Review of a minibinder series against a histidine-containing phosphotransfer protein

The target is a histidine-containing phosphotransfer protein from core chlorophytes.

Target sequence: MAAVHQDIEALLSQSVQEGLLDDQFLQLIQLQDDSNPDFVSEVVELYFEDSASKIDTLEQRLREAAPSYSQVDALVHQFKGSSASFGAHTMAGLCVQLRDACHAHNQPACQALVTQLRASFAVLKGRLEQFMALEAQRKQLGGR

Starting binder sequence: RSELEILQERPRRTEKATRLFERMLADAQRAGAMGERIRIIQTALALLRNMLSFVQQPVAKAKS

This is the structural model for those sequences.
């Protein structure tokens, strides 16, 4: 019981220290209460699915011989917004760099940054899956 | 569950979550909650609306 709470705190602290997450995520998870006990897991799962789809679309668009940089920029702007609101700090930062490469019409730089986005997403997803497993364990032990 | 069912389910799940947070915001405002809590709920709504907008784009483009 005390160990699972310490594990959750350590995981979140390390994730913030690494820059994977920021305080916005910590604030977001405080909205969960007894009336909405699955709200954090649902929002995290939706963010995963949304982000995976956005990355897939970016990879596809940037594989084209003549990418539409206006369409790529619009999607990256949207992705930056969702990542910032979620508190995915590294993801939002990579989106800023990708927008710069997109404005420069630098296809190789855009492709490299999308590869970095996917790698960072995989790290974040693994970390948040650990978080959700610990949260489920905590709820089980807490009786609610 | 098939990939198609998962993709079709995501807009409904996102919309349901959005409505939940809209109710949460209205309740907090009615109760005179602190501005910090109002801001956090509004940020969560911005996230959900962003995600809802994205999942609706392929369907909207296909119909227009």
């Amino acid at each position: 019981m005390a160990a699972v709470h310490q594990d959750i705190e350590a995981l979140l602290s390390q994730s913030v220290q690494e820059g994977l997450l920021d305080d916005q995520f910590l604030q977001l998870i405080q909205l969960q209460d007894d009336s909405n006990p699955d709200f954090v897991s649902e929002v995290v799962e939706l963010y995963f699915e949304d982000s995976a789809s956005k990355i897939d679309t970016l990879e596809q668009r940037l594989r084209e011989a003549a990418p539409s940089y206006s369409q790529v920029d619009a999607l990256v702007h949207q992705f930056k917004g969702s990542s910032a609101s979620f508190g995915a700090h590294t993801m939002a930062g990579l989106c800023v760099q990708l927008r710069d490469a997109c404005h420069a019409h630098n296809q190789p730089a855009c492709q490299a940054l999308v590869t970095q986005l996917r790698a960072s997403f995989a790290v974040l997803k693994g970390r948040l899956e650990q978080f959700m497993a610990l949260e489920a364990q905590r709820k089980q032990l807490g009786g609610r | 569950r098939s990939e198609l069912e998962i993709l079709q389910e995501r807009p409904r799940r996102t919309e349901k979550a959005t409505r939940l947070f809209e109710r949460m915001l209205a309740d907090a405002q009615r109760a005179g909650a602190m501005g910090e809590r109002i801001r956090i709920i509004q940020t969560a709504l911005a996230l959900l609306r962003n995600m809802l907008s994205f999942v609706q784009q392929p369907v909207a483009k296909a119909k227009s």

Every structure described here, and every gain, loss or lack of change, is a computed estimate rather than a measurement.

Step 1 mutates the binder from F to I at position 54, and the predicted effect on binding is strongly unfavorable. In the starting design, which is the first baseline, F54 sits on helix 2 and rests against target S53, K54, L75 and Q78. With isoleucine, the binder cannot be placed reliably on the target. A side chain that branches close to the backbone may fit this site poorly, though there are no new contacts to confirm it. F54 stays.

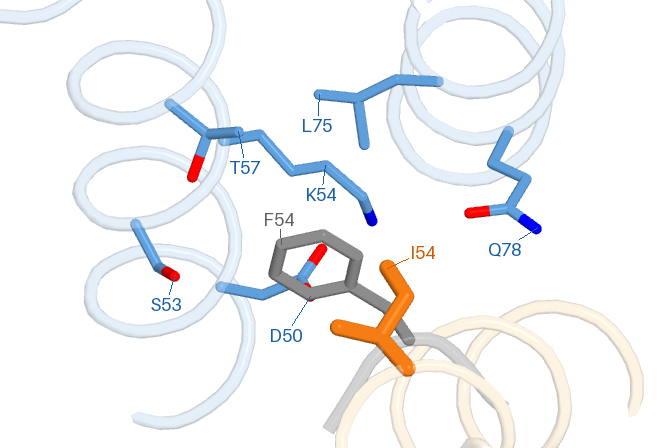
F to I at binder position 54 near target S53, K54, L75 and Q78, with the old side chain in gray, the new one in orange and target residues in blue. The close-ups each come from a single predicted structure, whose polar contacts are dashed; the description keeps to bonds found in a majority of the models.

Step 2 examines binding for the variant with L to V at position 47, and the result is a large predicted loss relative to the baseline. Binder L47, on helix 2, lies against target S82 and F86, whereas the valine variant has no dependable bound structure. Both residues are hydrophobic, which suggests that leucine's particular reach and shape matter here. L47 is kept.

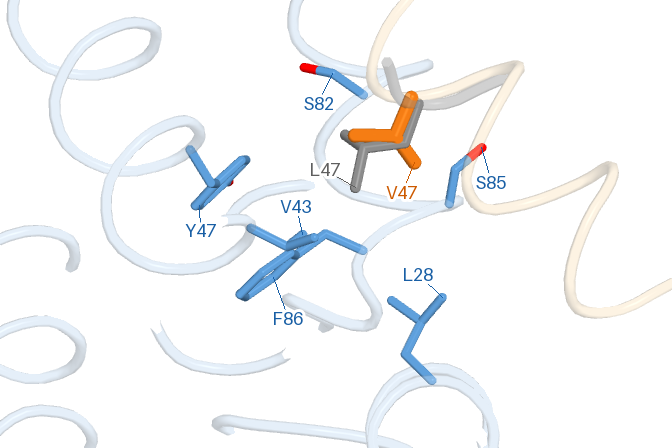
L to V at binder position 47, with target L28, V43, Y47, S82, S85 and F86.

In step 3, the predicted consequence of M to V at position 51 is much weaker binding. Binder M51 extends from helix 2 across target L46, Y47 and D50. Valine reaches only D50, and the hydrogen bond from binder R39 to target Q27 also disappears. The long, flexible methionine probably covers a hydrophobic surface that valine is too short to reach. The baseline is unchanged.

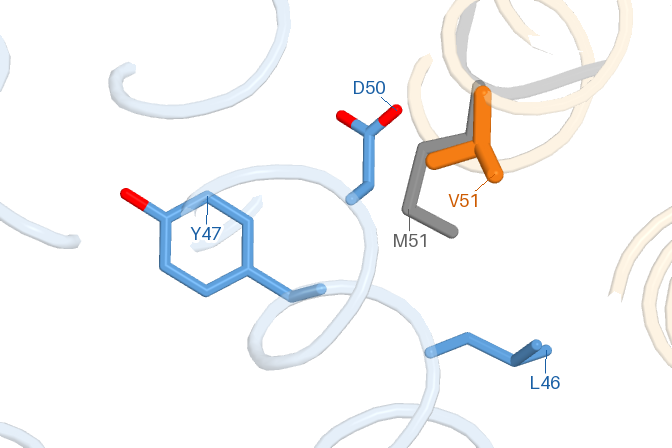
M to V at binder position 51, with target L46, Y47 and D50.

In step 4, predicted affinity for the target after F to R at position 54 is sharply reduced. The ring that lies against target S53, K54, L75 and Q78 is gone, and no reliable binding mode emerges. Arginine would bring a positive charge next to target K54 and the nonpolar L75, a plausible reason for the loss. The mutation is dropped.

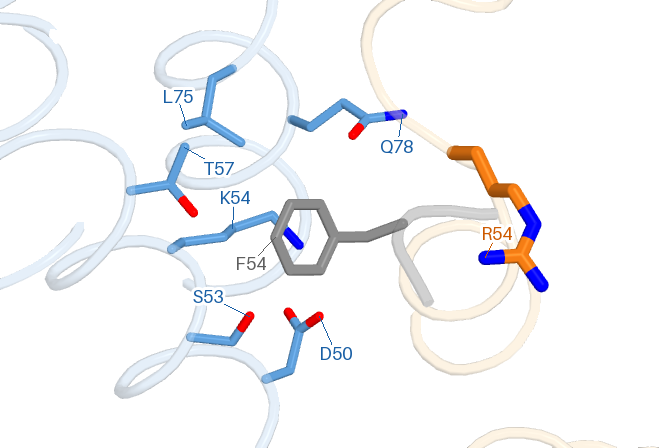
F to R at binder position 54, with target D50, S53, K54, T57, L75 and Q78.

Step 5, A to L at position 46, has no appreciable predicted effect on binding. On binder helix 2, alanine only grazes target S85, and the larger leucine does no more. The hydrogen bond from binder R39 to target Q27 is lost again, here without evident cost, so it is unlikely to explain the drop in step 3. The baseline keeps A46.

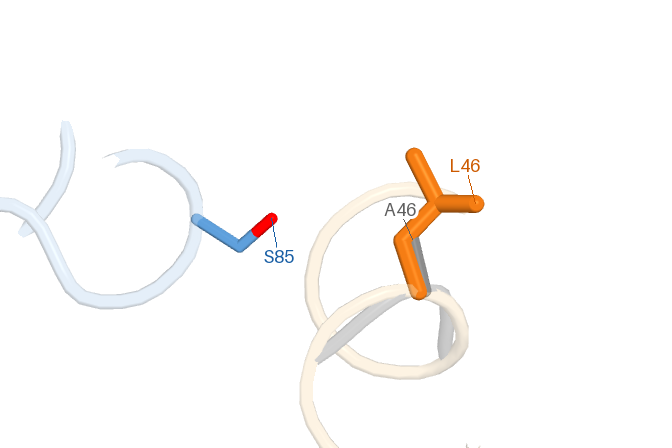
A to L at binder position 46, beside target S85.

Step 6 examines the variant with R to H at position 13, and its computed binding falls far below the baseline. Binder R13, on helix 1, forms salt bridges with target E42, E45 and E49 and leans on target L46. The histidine variant yields no trustworthy placement. Histidine is shorter and mostly uncharged at neutral pH, so it probably cannot serve this acidic patch as arginine does. R13 stays.

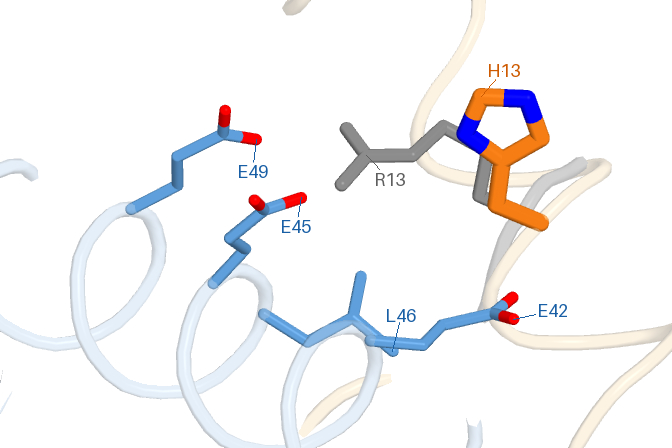
R to H at binder position 13, with target E42, E45, L46 and E49.

In step 7, the predicted consequence of F to V at position 21 is much stronger binding. Binder F21, on helix 1, contacts target L31 and F39. Valine keeps only F39, but binder M24 now settles against F39 too. Meanwhile binder R39 loses its hydrogen bond to target Q27, and binder T43 its contact with target Q24. One reading is that the bulky ring crowds this patch, and a smaller residue lets its neighbors fit better. The V21 variant becomes the baseline.

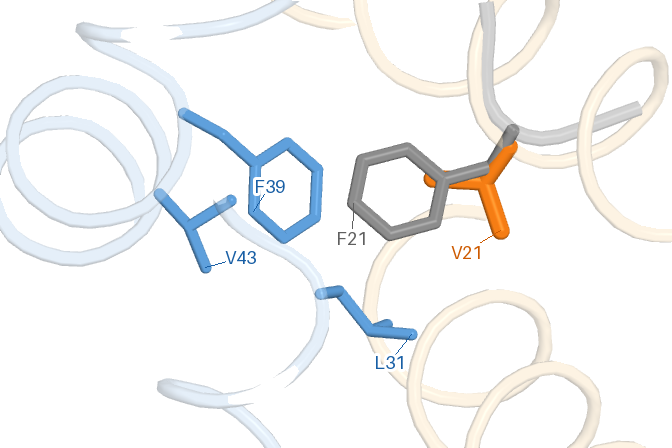
F to V at binder position 21, with target L31, F39 and V43.

In step 8, modelled affinity after M to S at position 34 is essentially unchanged. This residue lies in a binder loop and makes no lasting contact with the target in either form. Trading a hydrophobic side chain for a small polar one appears to matter little there, and the mutation is not carried forward.

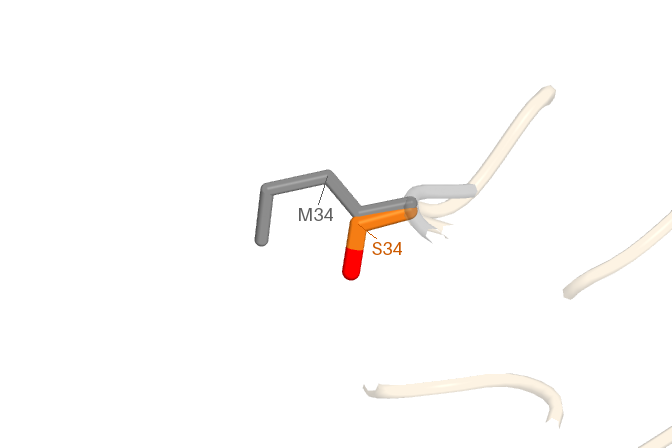
M to S at binder position 34, with no target residue near enough to draw.

Step 9, K to Y at position 61, is predicted to be about neutral for binding. The position is near the end of binder helix 2, where neither lysine nor tyrosine engages the target consistently. The ring seems to find no surface to cover, and the baseline keeps K61.

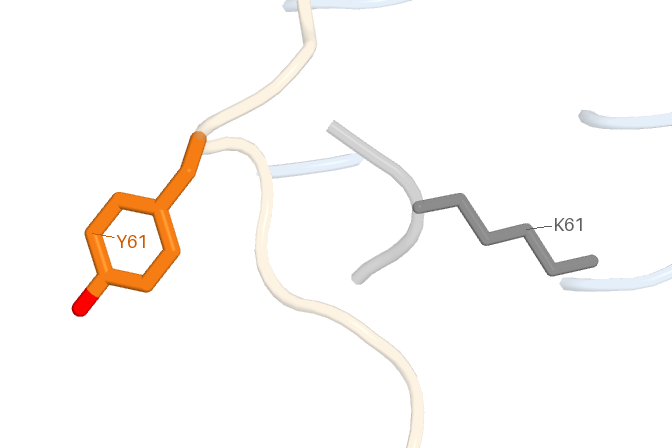
K to Y at binder position 61, with the old binder overlaid on the new pose and no target residue near enough to draw.

Step 10 examines binding for the variant with P to E at position 11, and the result is a predicted gain over the baseline. Neither residue holds a steady contact with the target, and binder N50 loses its packing against target Q78, so the contacts do not explain the gain. Proline tends to disrupt helices, and glutamate may steady helix 1 near binder R10 and R13, but that is an inference. E11 joins V21 in the baseline.

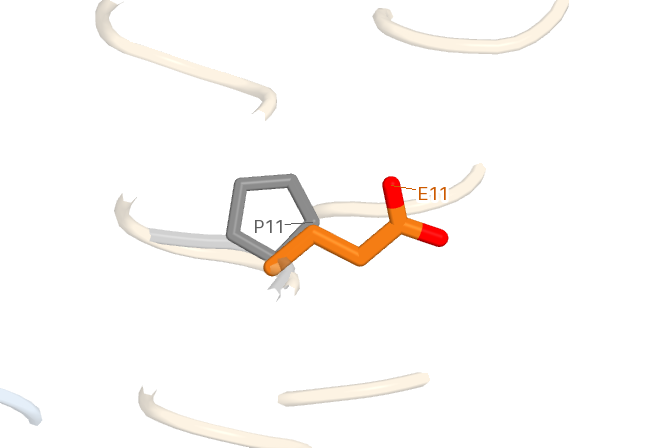
P to E at binder position 11, with no target residue within drawing range.

In step 11, the expected consequence of E to Y at position 36 is preserved binding. Binder E36, on helix 2, hydrogen bonds to target Q27 in the starting design but only brushes it in the current baseline. Tyrosine makes no persistent contact at all, which suggests that the interface does not depend on this position. E36 remains.

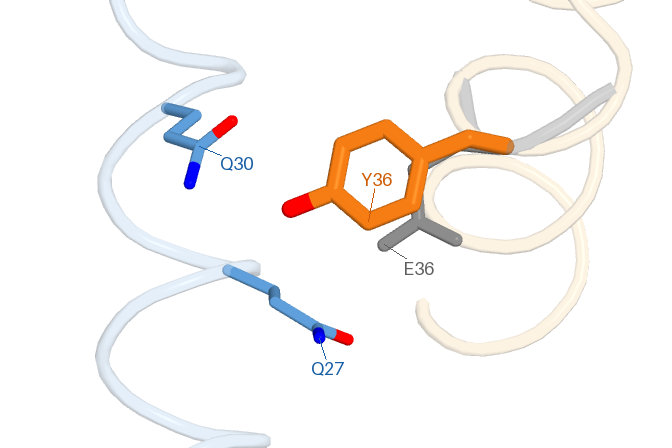
E to Y at binder position 36, with target Q27 and Q30.

In step 12, predicted affinity after L to Y at position 47 is greatly reduced. Where leucine sits against target S82 and F86, the new tyrosine contacts target V43, Y47, S85 and F86 and hydrogen bonds to the backbone of V43. Elsewhere, binder R10 loses its hydrogen bonds to target S53 and the E49 backbone, and binder N50 loses its bond to target K54. The larger side chain may win its local contacts by shifting the binder out of position. Together with the valine result, this points to a site that matches leucine closely, and L47 is kept.

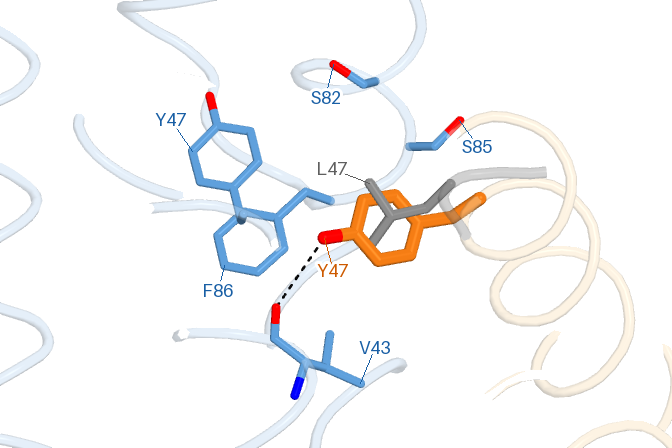
L to Y at binder position 47, with target V43, Y47, S82, S85 and F86.

Step 13, F to N at position 54, has little or no predicted effect on binding. Asparagine gives up the ring's contacts with target S53, L75 and Q78, stays against K54, and both touches and hydrogen bonds to target D50. Binder R10 loses its hydrogen bonds to target E49 and S53, and the backbone of binder N50 loses its bond to target Q78. The new polar contact may offset these losses. The result also cautions against blaming step 12 on the R10 bonds alone. The baseline keeps F54.

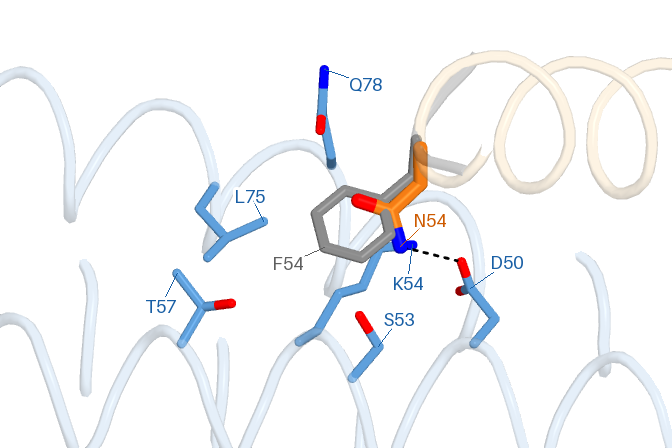
F to N at binder position 54, with target D50, S53, K54, T57, L75 and Q78.

Step 14 examines the variant with L to I at position 48, and its computed binding is on a par with the baseline. On binder helix 2, leucine skims target L46, while isoleucine skims target V43 instead. The hydrogen bond from binder R10 to the target E49 backbone is lost without clear penalty. The position seems too peripheral for the change in branching to matter, and L48 stays.

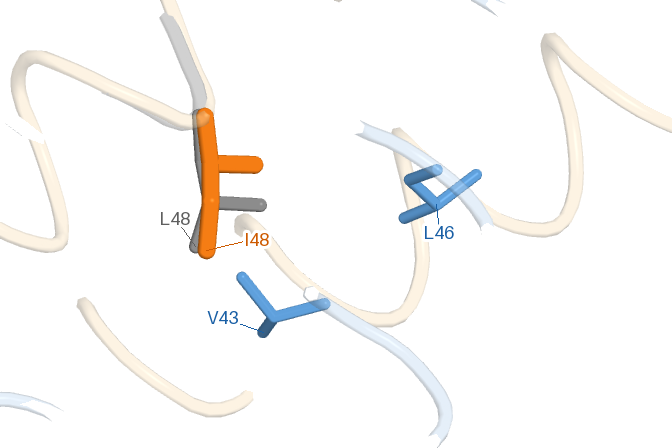
L to I at binder position 48, with target V43 and L46.

In step 15, the predicted consequence of R to M at position 1 is that binding holds about steady. The binder's first residue lies in a loop, with no sustained target contact before or after. Its charge appears to contribute little, and the mutation is not adopted.

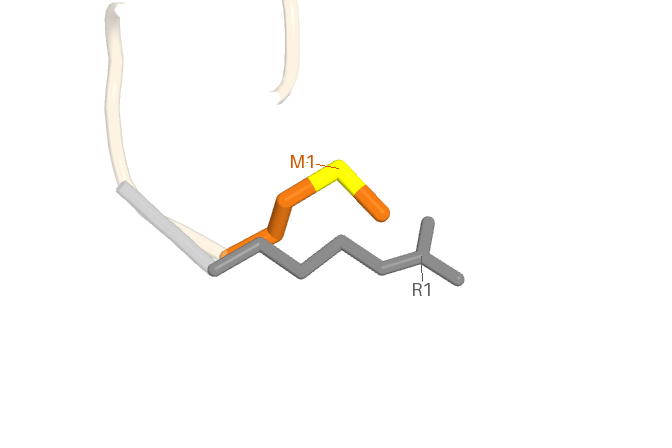
R to M at binder position 1, with no target residue close enough to show.

In step 16, modelled affinity after F to Y at position 54 is about the same. Tyrosine preserves the ring's contacts with target S53, K54, L75 and Q78 and adds a hydrogen bond to target T57. That bond brings no clear benefit, perhaps because it replaces bonds that both partners would otherwise make with water. F54 remains in the baseline.

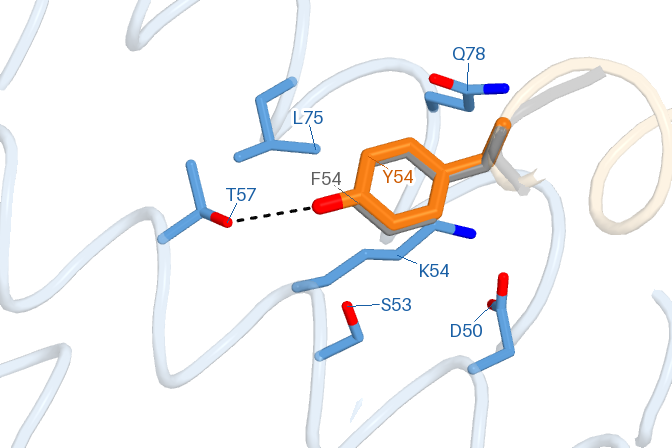
F to Y at binder position 54, with target D50, S53, K54, T57, L75 and Q78.

Step 17, P to L at position 58, is predicted to be favorable for binding. The proline, on binder helix 2, has no steady target contact, and leucine makes only a glancing one with target S53. Binder K61 also comes close to target R61, a pairing of like charges that should not help. The contacts therefore explain little, and a more regular helix just beyond binder F54 is a possible cause. L58 is carried forward.

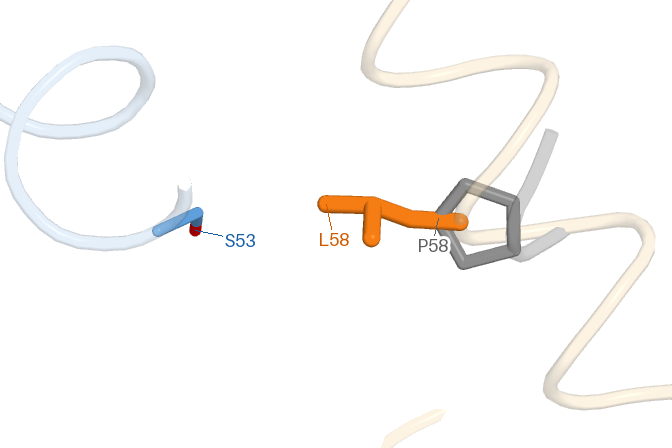
P to L at binder position 58, beside target S53.

Step 18 examines binding for the variant with S to M at position 53 of the binder, and the prediction is parity with the baseline. From helix 2, serine makes only marginal contact with target Q78, and so does methionine. The extra length seems to find nothing useful to cover, and the serine is retained.

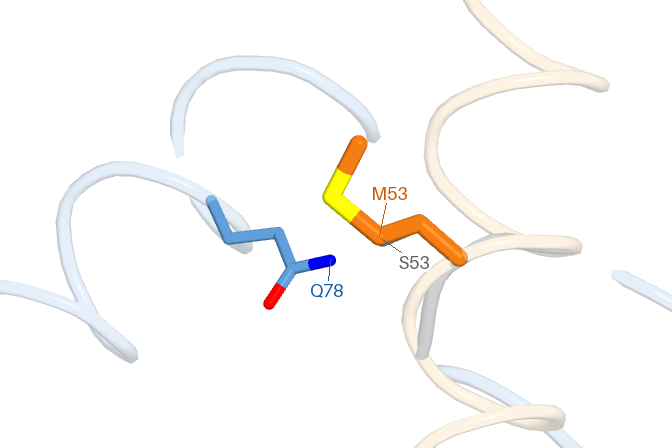
S to M at binder position 53, beside target Q78.

The best design overall is the baseline set in step 17. It combines P to E at position 11, F to V at position 21 and P to L at position 58. Its interface is modelled with confidence, and its predicted binding is far better than that of the starting design.

Final binder sequence: RSELEILQERERRTEKATRLVERMLADAQRAGAMGERIRIIQTALALLRNMLSFVQQLVAKAKS

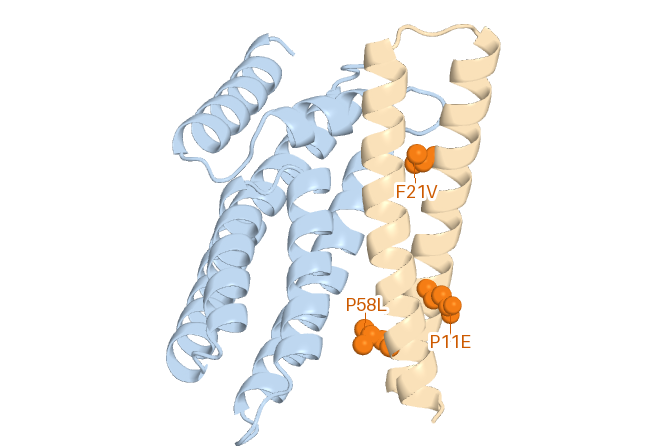
The whole final complex, with the target in pale blue, the binder in pale orange and the side chains that differ from the start as orange spheres.

The predictions favor a binder that meets this target with both helices. On helix 1, they favor a long, positive side chain at position 13, where arginine pairs with target E42 and E49 and histidine fares far worse. Around target F39, they favor the small hydrophobic V21 over phenylalanine, flanked by binder L20 and M24. Binder R10 adds hydrogen bonds to target E49 and S53, although these can be lost without a net predicted cost.

On helix 2, the predictions favor leucine at position 47 against target S82 and F86, and methionine's reach at position 51 across target L46, Y47 and D50. Position 54 accepts phenylalanine or tyrosine, and also an asparagine that bonds to target D50, so a ring is not essential. Isoleucine and arginine do very poorly there, though both are tested only in the starting design. Binder T14, I40, T43 and N50 also line the final interface, but no step varies them.

The substitutions to avoid, on these predictions, are those that shrink or enlarge L47, shorten M51, remove the charge of R13, or put isoleucine or arginine at position 54. Helix-friendly residues are favored over proline at positions 11 and 58, even with little or no target contact. The mutations tried at binder positions 1, 34, 36, 46, 48, 53 and 61 leave predicted binding about where it is.